# Minibinder variants against cytochrome C

The target is cytochrome C from Pseudomonadota.

Target sequence: MKLKFLLAGSAAVLIFQMPWNAQAFECPKHFAEAQALIDKVKGDMGGAMSKQMPKEQMALVHSLLDDAKMYLAGAKHNHEKPQGAYDHARAIAKADTALGYAGAADMLHFKMMQM

Starting minibinder: MTHDEIPGLEELLRRIRKEWGKYSEEKQRAFDEAEKLLKEARRHIERGEEPPRELAEAAVDFMVQGLA

Computed backbone of the complex, before any changes:
């Protein structure tokens, strides 16, 4: 059966199939998604109602957004100066972390504006 | 994409807990409720599942209540 031969060789090939090549092509997509959300939240925070909110509450939104920017910068660094097979995966992970922090900032800011 | 906010919300709660004594007992209970919801969301993620969006939304509602 062809599957028998494929399993003996294919198990090794599947482990070594080139996820790092796909990861290298995926980095810009993740960067764009994170950057777009960071920019959205930054723009929303510049609105008149946001400027009237208690500064202590807005500081938490700012803190989350600053962390998002830091992770995205780190992601771009890993992508531009990779130091091994995992640096593209690290770049994607950092960009997704940036997206997560920007998402938390976006949700917190949105809910505060509903008060 | 919108469900990726869980790590950021967990970080927000960690920052709140660093200054826990500043919050009244009532505010602390609100933050505890948010933590329960984030832990439930984390369990979905650990199982490889997409957490229900309602978990993050309710957690943020409690965080806003505690920060008010």
């Amino acid at each position: 059966m062809k599957l028998k031969f494929l399993l003996a060789g294919s198990a090794a090939v599947l482990i070594f199939q080139m996820p790092w090549n796909a990861q290298a092509f995926e980095c810009p997509k993740h960067f764009a998604e994170a950057q777009a959300l960071i920019d959205k939240v930054k723009g929303d925070m510049g609105g008149a109602m946001s400027k009237q909110m208690p500064k202590e509450q807005m500081a938490l939104v700012h803190s989350l957004l600053d962390d998002a920017k830091m992770y995205l910068a780190g992601a771009k660094h890993n992508h531009e100066k990779p130091q091994g097979a995992y640096d593209h995966a690290r770049a994607i992970a950092k960009a997704d972390t940036a997206l997560g922090y920007a998402g938390a900032a976006d949700m917190l800011h949105f809910k505060m504006m509903q008060m | 994409m919108t469900h990726d906010e869980i790590p950021g919300l967990e970080e927000l709660l960690r920052r709140i807990r660093k200054e826990w004594g500043k919050y009244s007992e009532e505010k602390q209970r609100a933050f505890d409720e948010a933590e329960k919801l984030l832990k439930e969301a984390r369990r979905h993620i650990e199982r490889g599942e997409e957490p229900p969006r309602e978990l993050a939304e309710a957690a943020v509602d409690f965080m806003v209540q505690g920060l008010a």

All structures here are computed, and their implications for binding are predictions that no experiment has checked.

## Along the binder's first and third helices

What happens when E57M and V64L are made together in the binder's third helix? In the starting design, our reference, Glu57 only grazes target Met107 and Lys111, while Val64 rests against target Lys111 and Met115.

The candidate scores about level with the reference, which stays. Met57 settles against target Met107, and Leu64 adds target Gln57, Leu108 and Met112 to the valine's partners. Elsewhere, binder Leu12 leaves target Leu108, and binder Leu67 loses its backbone hydrogen bond to target Gln57, so gains and losses may cancel.

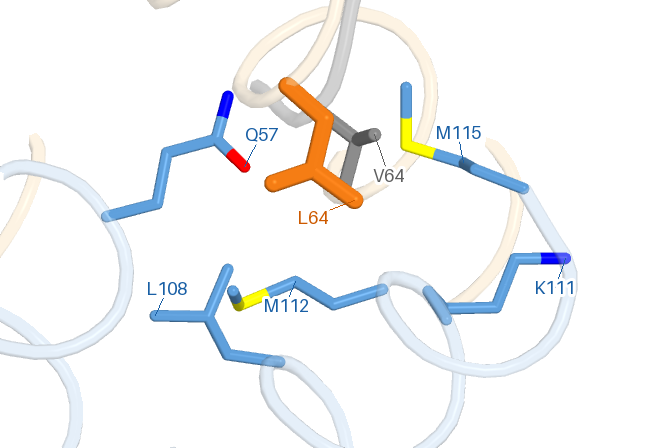
V64L beside target Gln57, Leu108, Lys111, Met112 and Met115, with the old side chain in gray, the new one in orange and target residues in blue. Each close-up shows one of several predicted models, with close polar atoms joined by dashes; the text follows the consensus of the predictions, so the two can differ.

How does the binder respond to M1E with L9Q? Met1, in the opening loop, brushes target Glu33, and Leu9, in the first helix, sits against target Ala104.

The pair is predicted to impair binding and is dropped. No reliable pose emerges. Burying a polar amide in place of leucine is a plausible cost, but the two effects cannot be separated.

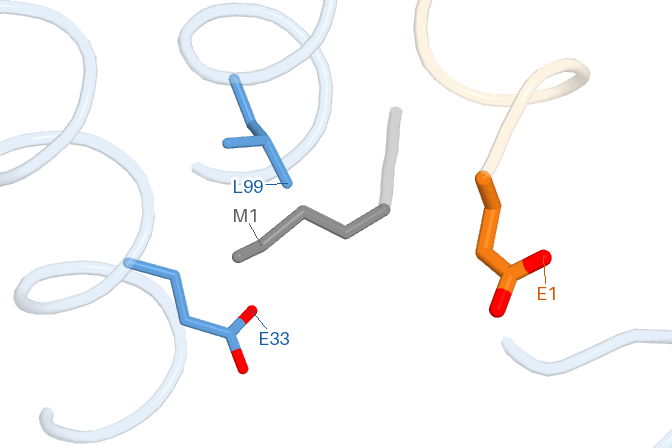
M1E with target Glu33 and Leu99.

Does the length of an acid matter in D61E? Binder Asp61, in the third helix, lies against target Lys111 and forms a salt bridge with it.

Predicted binding is essentially unchanged, and Asp61 stays. Glutamate keeps both interactions, probably because the flexible lysine can accommodate an extra methylene group.

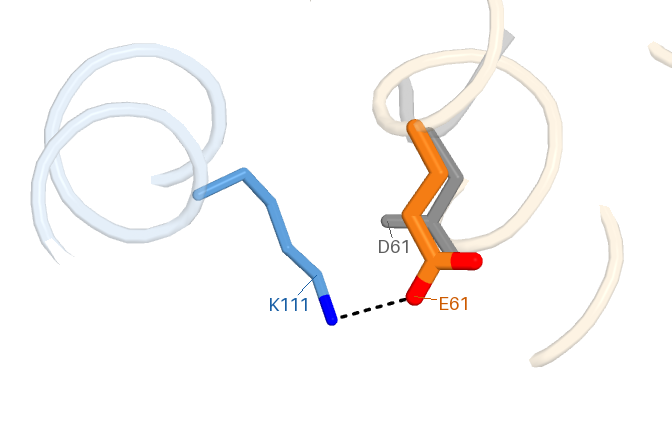
D61E with target Lys111.

What about L9S and R15Q, both in the first helix? Leu9 touches target Ala104, while Arg15 makes a hydrogen bond to target Ser63 and a salt bridge with target Asp67.

This candidate scores below the reference and is set aside, with its placement uncertain. Serine offers less nonpolar surface than leucine, and neutral glutamine cannot form a salt bridge, so either change could be responsible.

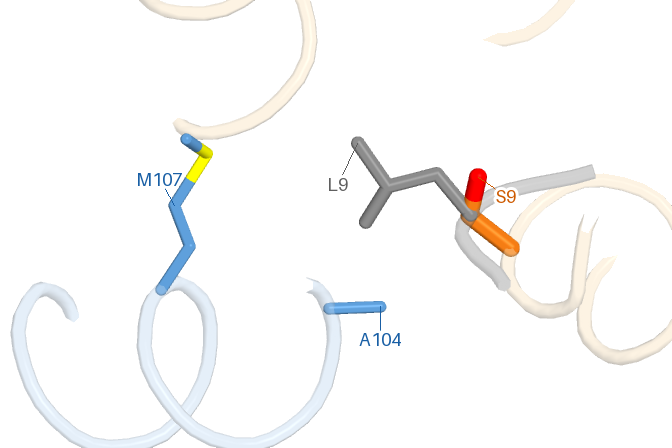
L9S, overlaid on the reference pose, with target Ala104 and Met107.

## Facing the target helix around Met107 and Leu108

What does E5D do in the first helix? Binder Glu5 lies across target Gly103, Ala104 and Met107.

Aspartate is predicted to destabilize the complex, so it is not kept. Its contacts cannot be assigned with confidence. Glutamate may meet this uncharged patch through its methylene groups, and shortening it would remove some of that surface while keeping the charge.

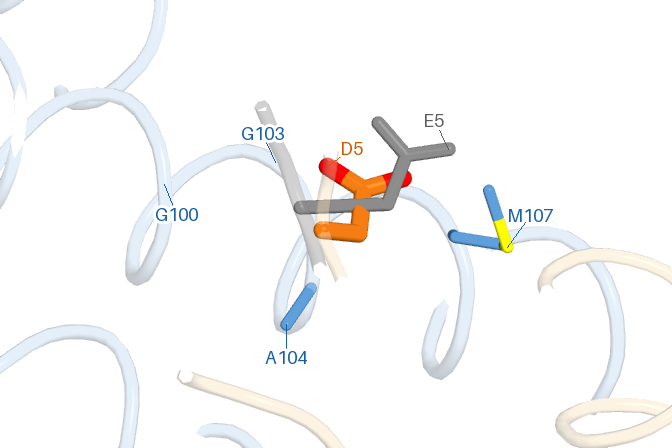
E5D with target Gly100, Gly103, Ala104 and Met107.

How does an aromatic ring fare in V60F? Binder Val60, in the third helix, nestles among target Met107, Leu108 and Lys111.

The substitution scores below the reference, and valine remains. There is no dependable pose to inspect, but phenylalanine may be too large for a space that valine already fills.

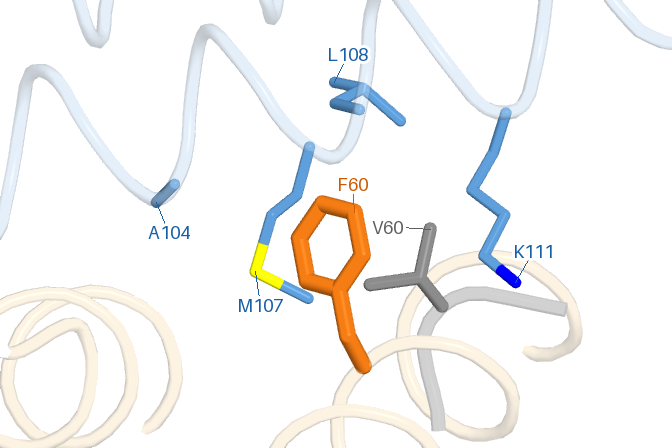
V60F with target Ala104, Met107, Leu108 and Lys111.

And what of a ring in the first helix, with L12W? Binder Leu12 contacts two target leucines, Leu60 and Leu108.

Tryptophan is predicted to impair binding and is left behind. The binder's position becomes uncertain. A broad, rigid indole probably fits between these leucines less easily than a smaller aliphatic side chain.

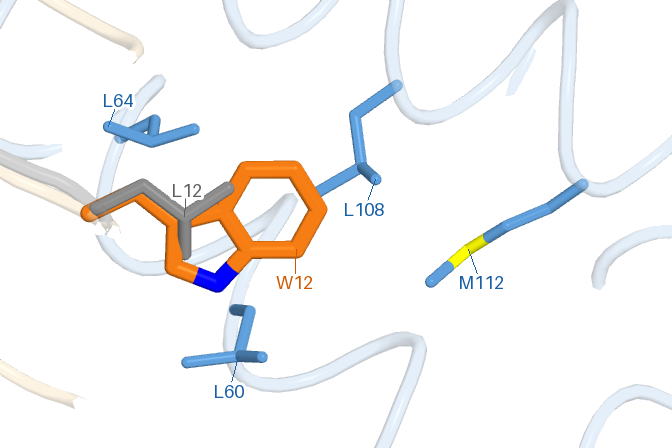
L12W, overlaid on the reference pose, with target Leu60, Leu64, Leu108 and Met112.

What follows from combining E5K and R15P in the first helix? Glu5 covers target Gly103, Ala104 and Met107, and Arg15 bonds with target Ser63 and Asp67.

The candidate scores far below the reference and is discarded, with no trustworthy pose. Proline cannot reproduce arginine's side-chain bonds and lacks the backbone NH that a helix relies on. Lysine, meanwhile, leaves a charge on a nonpolar patch. Both may contribute.

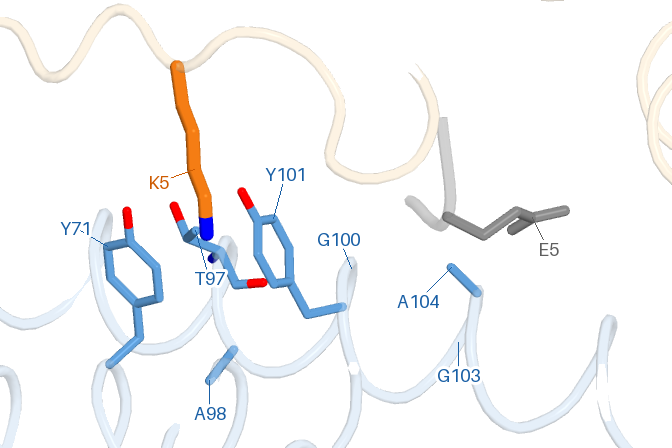
E5K, overlaid on the reference pose, with target Tyr71, Thr97, Ala98, Gly100, Tyr101, Gly103 and Ala104.

What if binder position 12 takes a charge, as in L12E? The original leucine meets target Leu60 and Leu108.

This change is predicted to destabilize the complex severely, and Leu12 is retained. The new contacts are unresolved, but burying a carboxylate among leucines would strip away its water without offering a partner. Taken with L12W, this suggests that the site is sensitive to shape and even more so to charge.

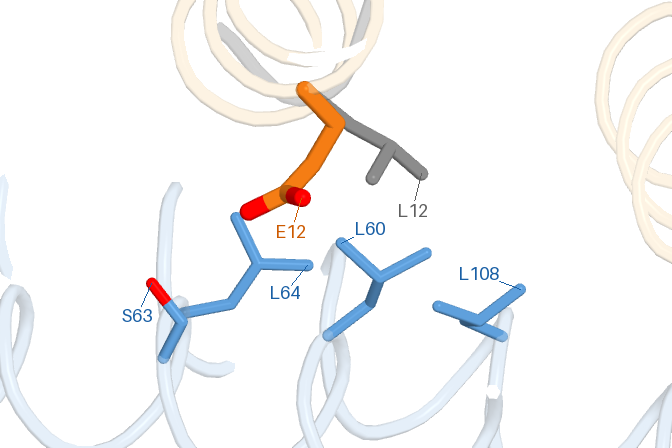
L12E, overlaid on the reference pose, with target Leu60, Ser63, Leu64 and Leu108.

## Beside target Lys111, Tyr101 and Met107

How does an amide compare with an acid in D61N? Binder Asp61 leans on target Lys111 and pairs with its charge.

Asparagine scores below the reference and is not adopted. Although the pose is unclear, losing the salt bridge is the likely reason: the longer glutamate is tolerated here, whereas a neutral residue of nearly the original size is not.

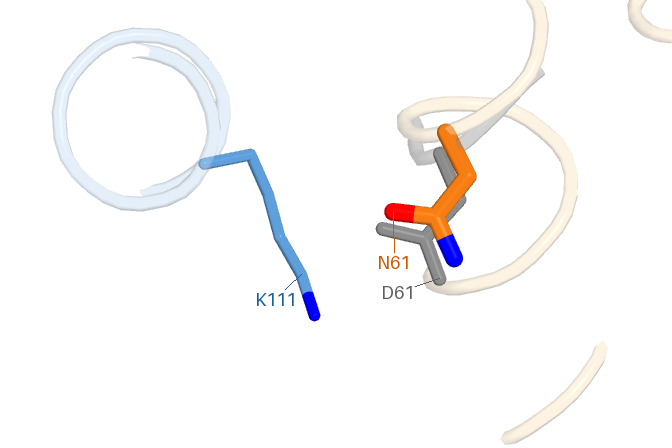
D61N with target Lys111.

What is the effect of R14Y in the first helix? Binder Arg14 makes only glancing contact with target Tyr101.

The candidate ties roughly with the reference, which is kept. Tyr14 finds no consistent partner on the target, suggesting that neither side chain contributes much to the interface.

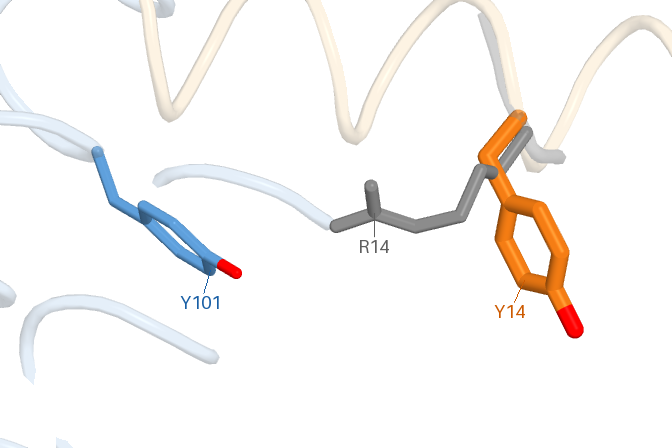
R14Y with target Tyr101.

Does A56T shift the balance in the third helix? Binder Ala56 sets its methyl group against target Met107.

There is little change in predicted binding, so alanine stays. Threonine only skims Met107, which hints that close contact at this position is dispensable.

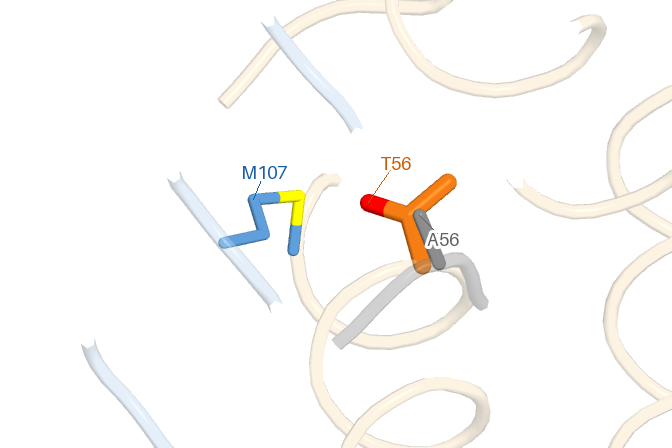
A56T with target Met107.

## Around the N-terminal turns of the first helix

What happens with E5I, which swaps an acid for a branched hydrocarbon? Binder Glu5 lies on target Gly103, Ala104 and Met107.

The candidate scores far above the reference and takes its place. Ile5 contacts target Gly103 and Met107, and binder Glu57 now rests against target Lys111. Isoleucine probably covers this patch without the cost of pulling a charge out of water. That reading fits the poorer candidates carrying aspartate or lysine here, although lysine comes with a second substitution.

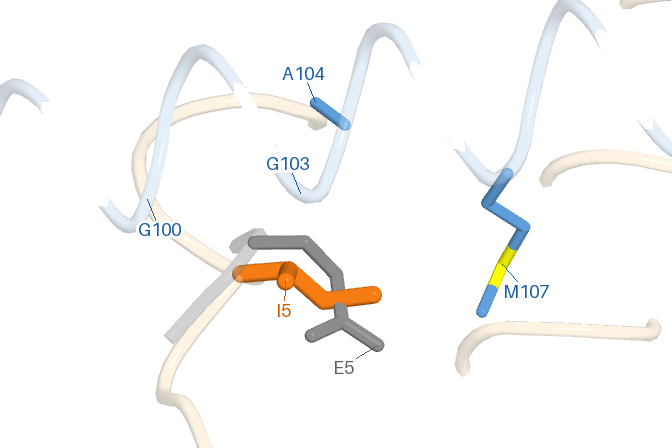
E5I with target Gly100, Gly103, Ala104 and Met107.

With Ile5 in place, how does L9M fare? Binder Leu9, one turn along, sits against target Ala104.

Methionine is predicted to impair binding sharply, and leucine is retained. Met9 still touches Ala104, but binder Ala56 loses target Met107, and binder Glu57 loses target Met107 and Lys111. The local contact does not explain so large a drop. Perhaps leucine's branched shape helps position the third helix.

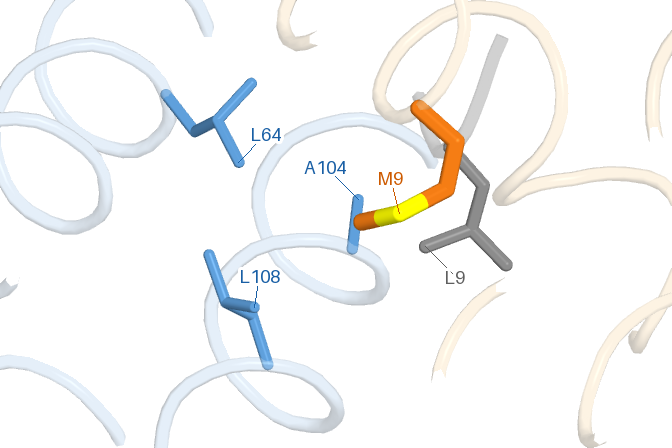
L9M with target Leu64, Ala104 and Leu108.

What does H3Y do at the beginning of the helix? Binder His3 has no persistent contact with the target.

It is predicted to stabilize the complex, and the reference now carries Tyr3 alongside Ile5. The tyrosine reaches target Leu37, Leu99 and Gly103, while binder Leu9 gains target Leu108. This added nonpolar contact may outweigh the packing lost by binder Ala56, Glu57 and Leu67 in the third helix.

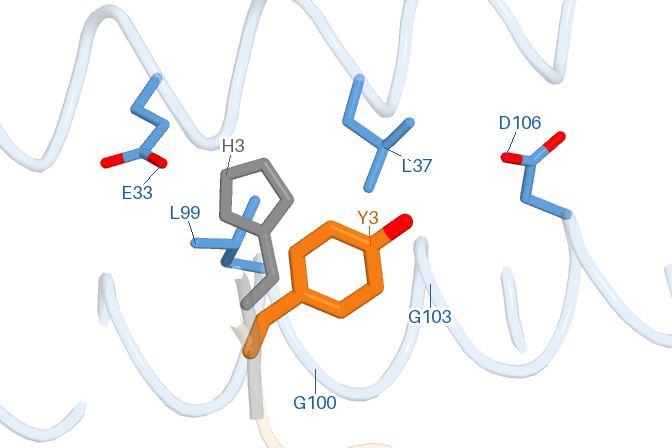
H3Y with target Glu33, Leu37, Leu99, Gly100, Gly103 and Asp106.

How do D4L and W20E play out together? Binder Asp4 just reaches target Gly100, and binder Trp20, in the loop after the first helix, has no steady target partner.

The pair is predicted to improve binding, and both substitutions join the reference. Leu4 lies against target Asp96, while Glu20 makes no lasting contact. Binder Ala56 and Leu67 regain target Met107 and Leu60, respectively, but Tyr3 loses its packing and binder Glu19 approaches the like-charged target Glu56. Removing an acid near Asp96 may help, though neither substitution can be credited alone.

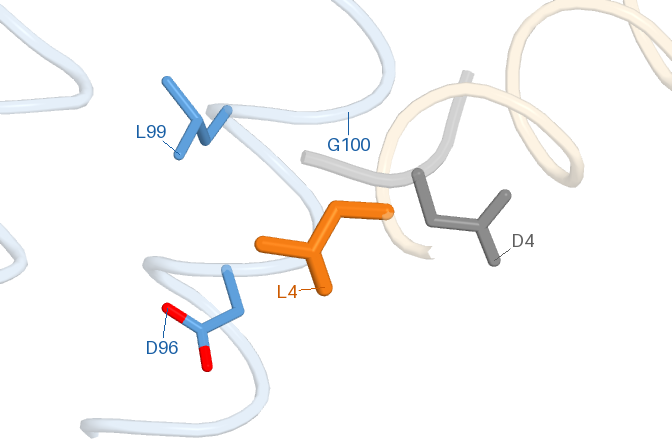
D4L with target Asp96, Leu99 and Gly100.

What comes of enlarging two small residues with G8W and A56K? Binder Gly8 lightly touches target Leu64, Gly100, Tyr101 and Ala104, and Ala56, in the third helix, meets target Met107.

This candidate scores below the reference and is not carried forward. Trp8 lies on target Thr97, Gly100 and Tyr101, and Lys56 keeps Met107. Binder Leu9 and Leu67 gain packing, but binder Leu4, Glu11 and Leu12 part from target Asp96, Tyr101 and Leu60, respectively. The indole may wedge the first helix out of position, although the lysine could also carry a cost.

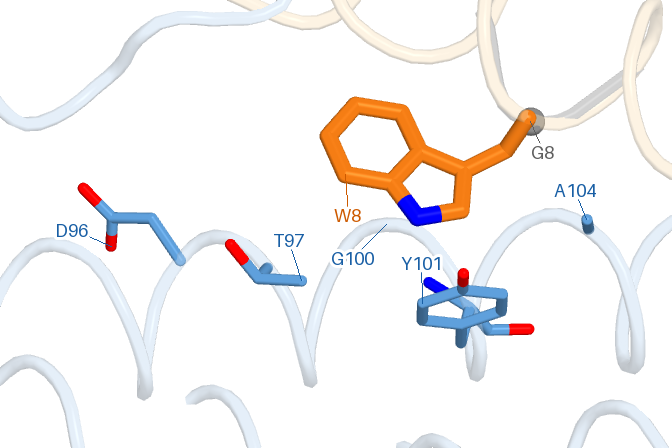
G8W, with the earlier binder overlaid on the new pose, beside target Asp96, Thr97, Gly100, Tyr101 and Ala104.

## The interface as a whole

The best design carries H3Y, D4L, E5I and W20E, and it scores far above the starting binder.

Its sequence is: MTYLIIPGLEELLRRIRKEEGKYSEEKQRAFDEAEKLLKEARRHIERGEEPPRELAEAAVDFMVQGLA

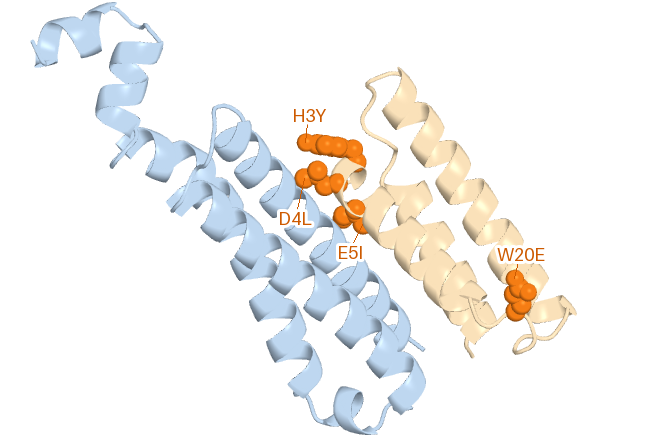
The final complex, with the target in pale blue, the binder in pale orange and the side chains that differ from the start as orange spheres.

The predictions favor a nonpolar face of well-fitting aliphatic side chains. In the confidently modeled final interface, binder Ile5 covers target Gly103 and Met107, Leu9 meets target Ala104, Leu12 sits among target Leu60, Leu64 and Leu108, and Val60 contacts target Met107, Leu108 and Lys111. Binder Ile16, Val64 and Leu67 extend that face.

Around it, they favor complementary charges: an acid of either length at binder position 61 for target Lys111, and probably Arg15 for target Ser63 and Asp67, although that arginine is never changed alone. Binder Lys22 also pairs with target Glu56. Tyr3 and the combination of Leu4 and Glu20 are favored too, though the tyrosine's contacts do not persist in the final model.

The changes to avoid, by these predictions, are charge at binder positions 5 and 12, large rings at 12 and 60, and loss of the charge at 61. Leu9 is best left alone, since even methionine scores far below it. Proline at 15 and tryptophan at 8 also look unfavorable, on the weaker evidence of paired substitutions.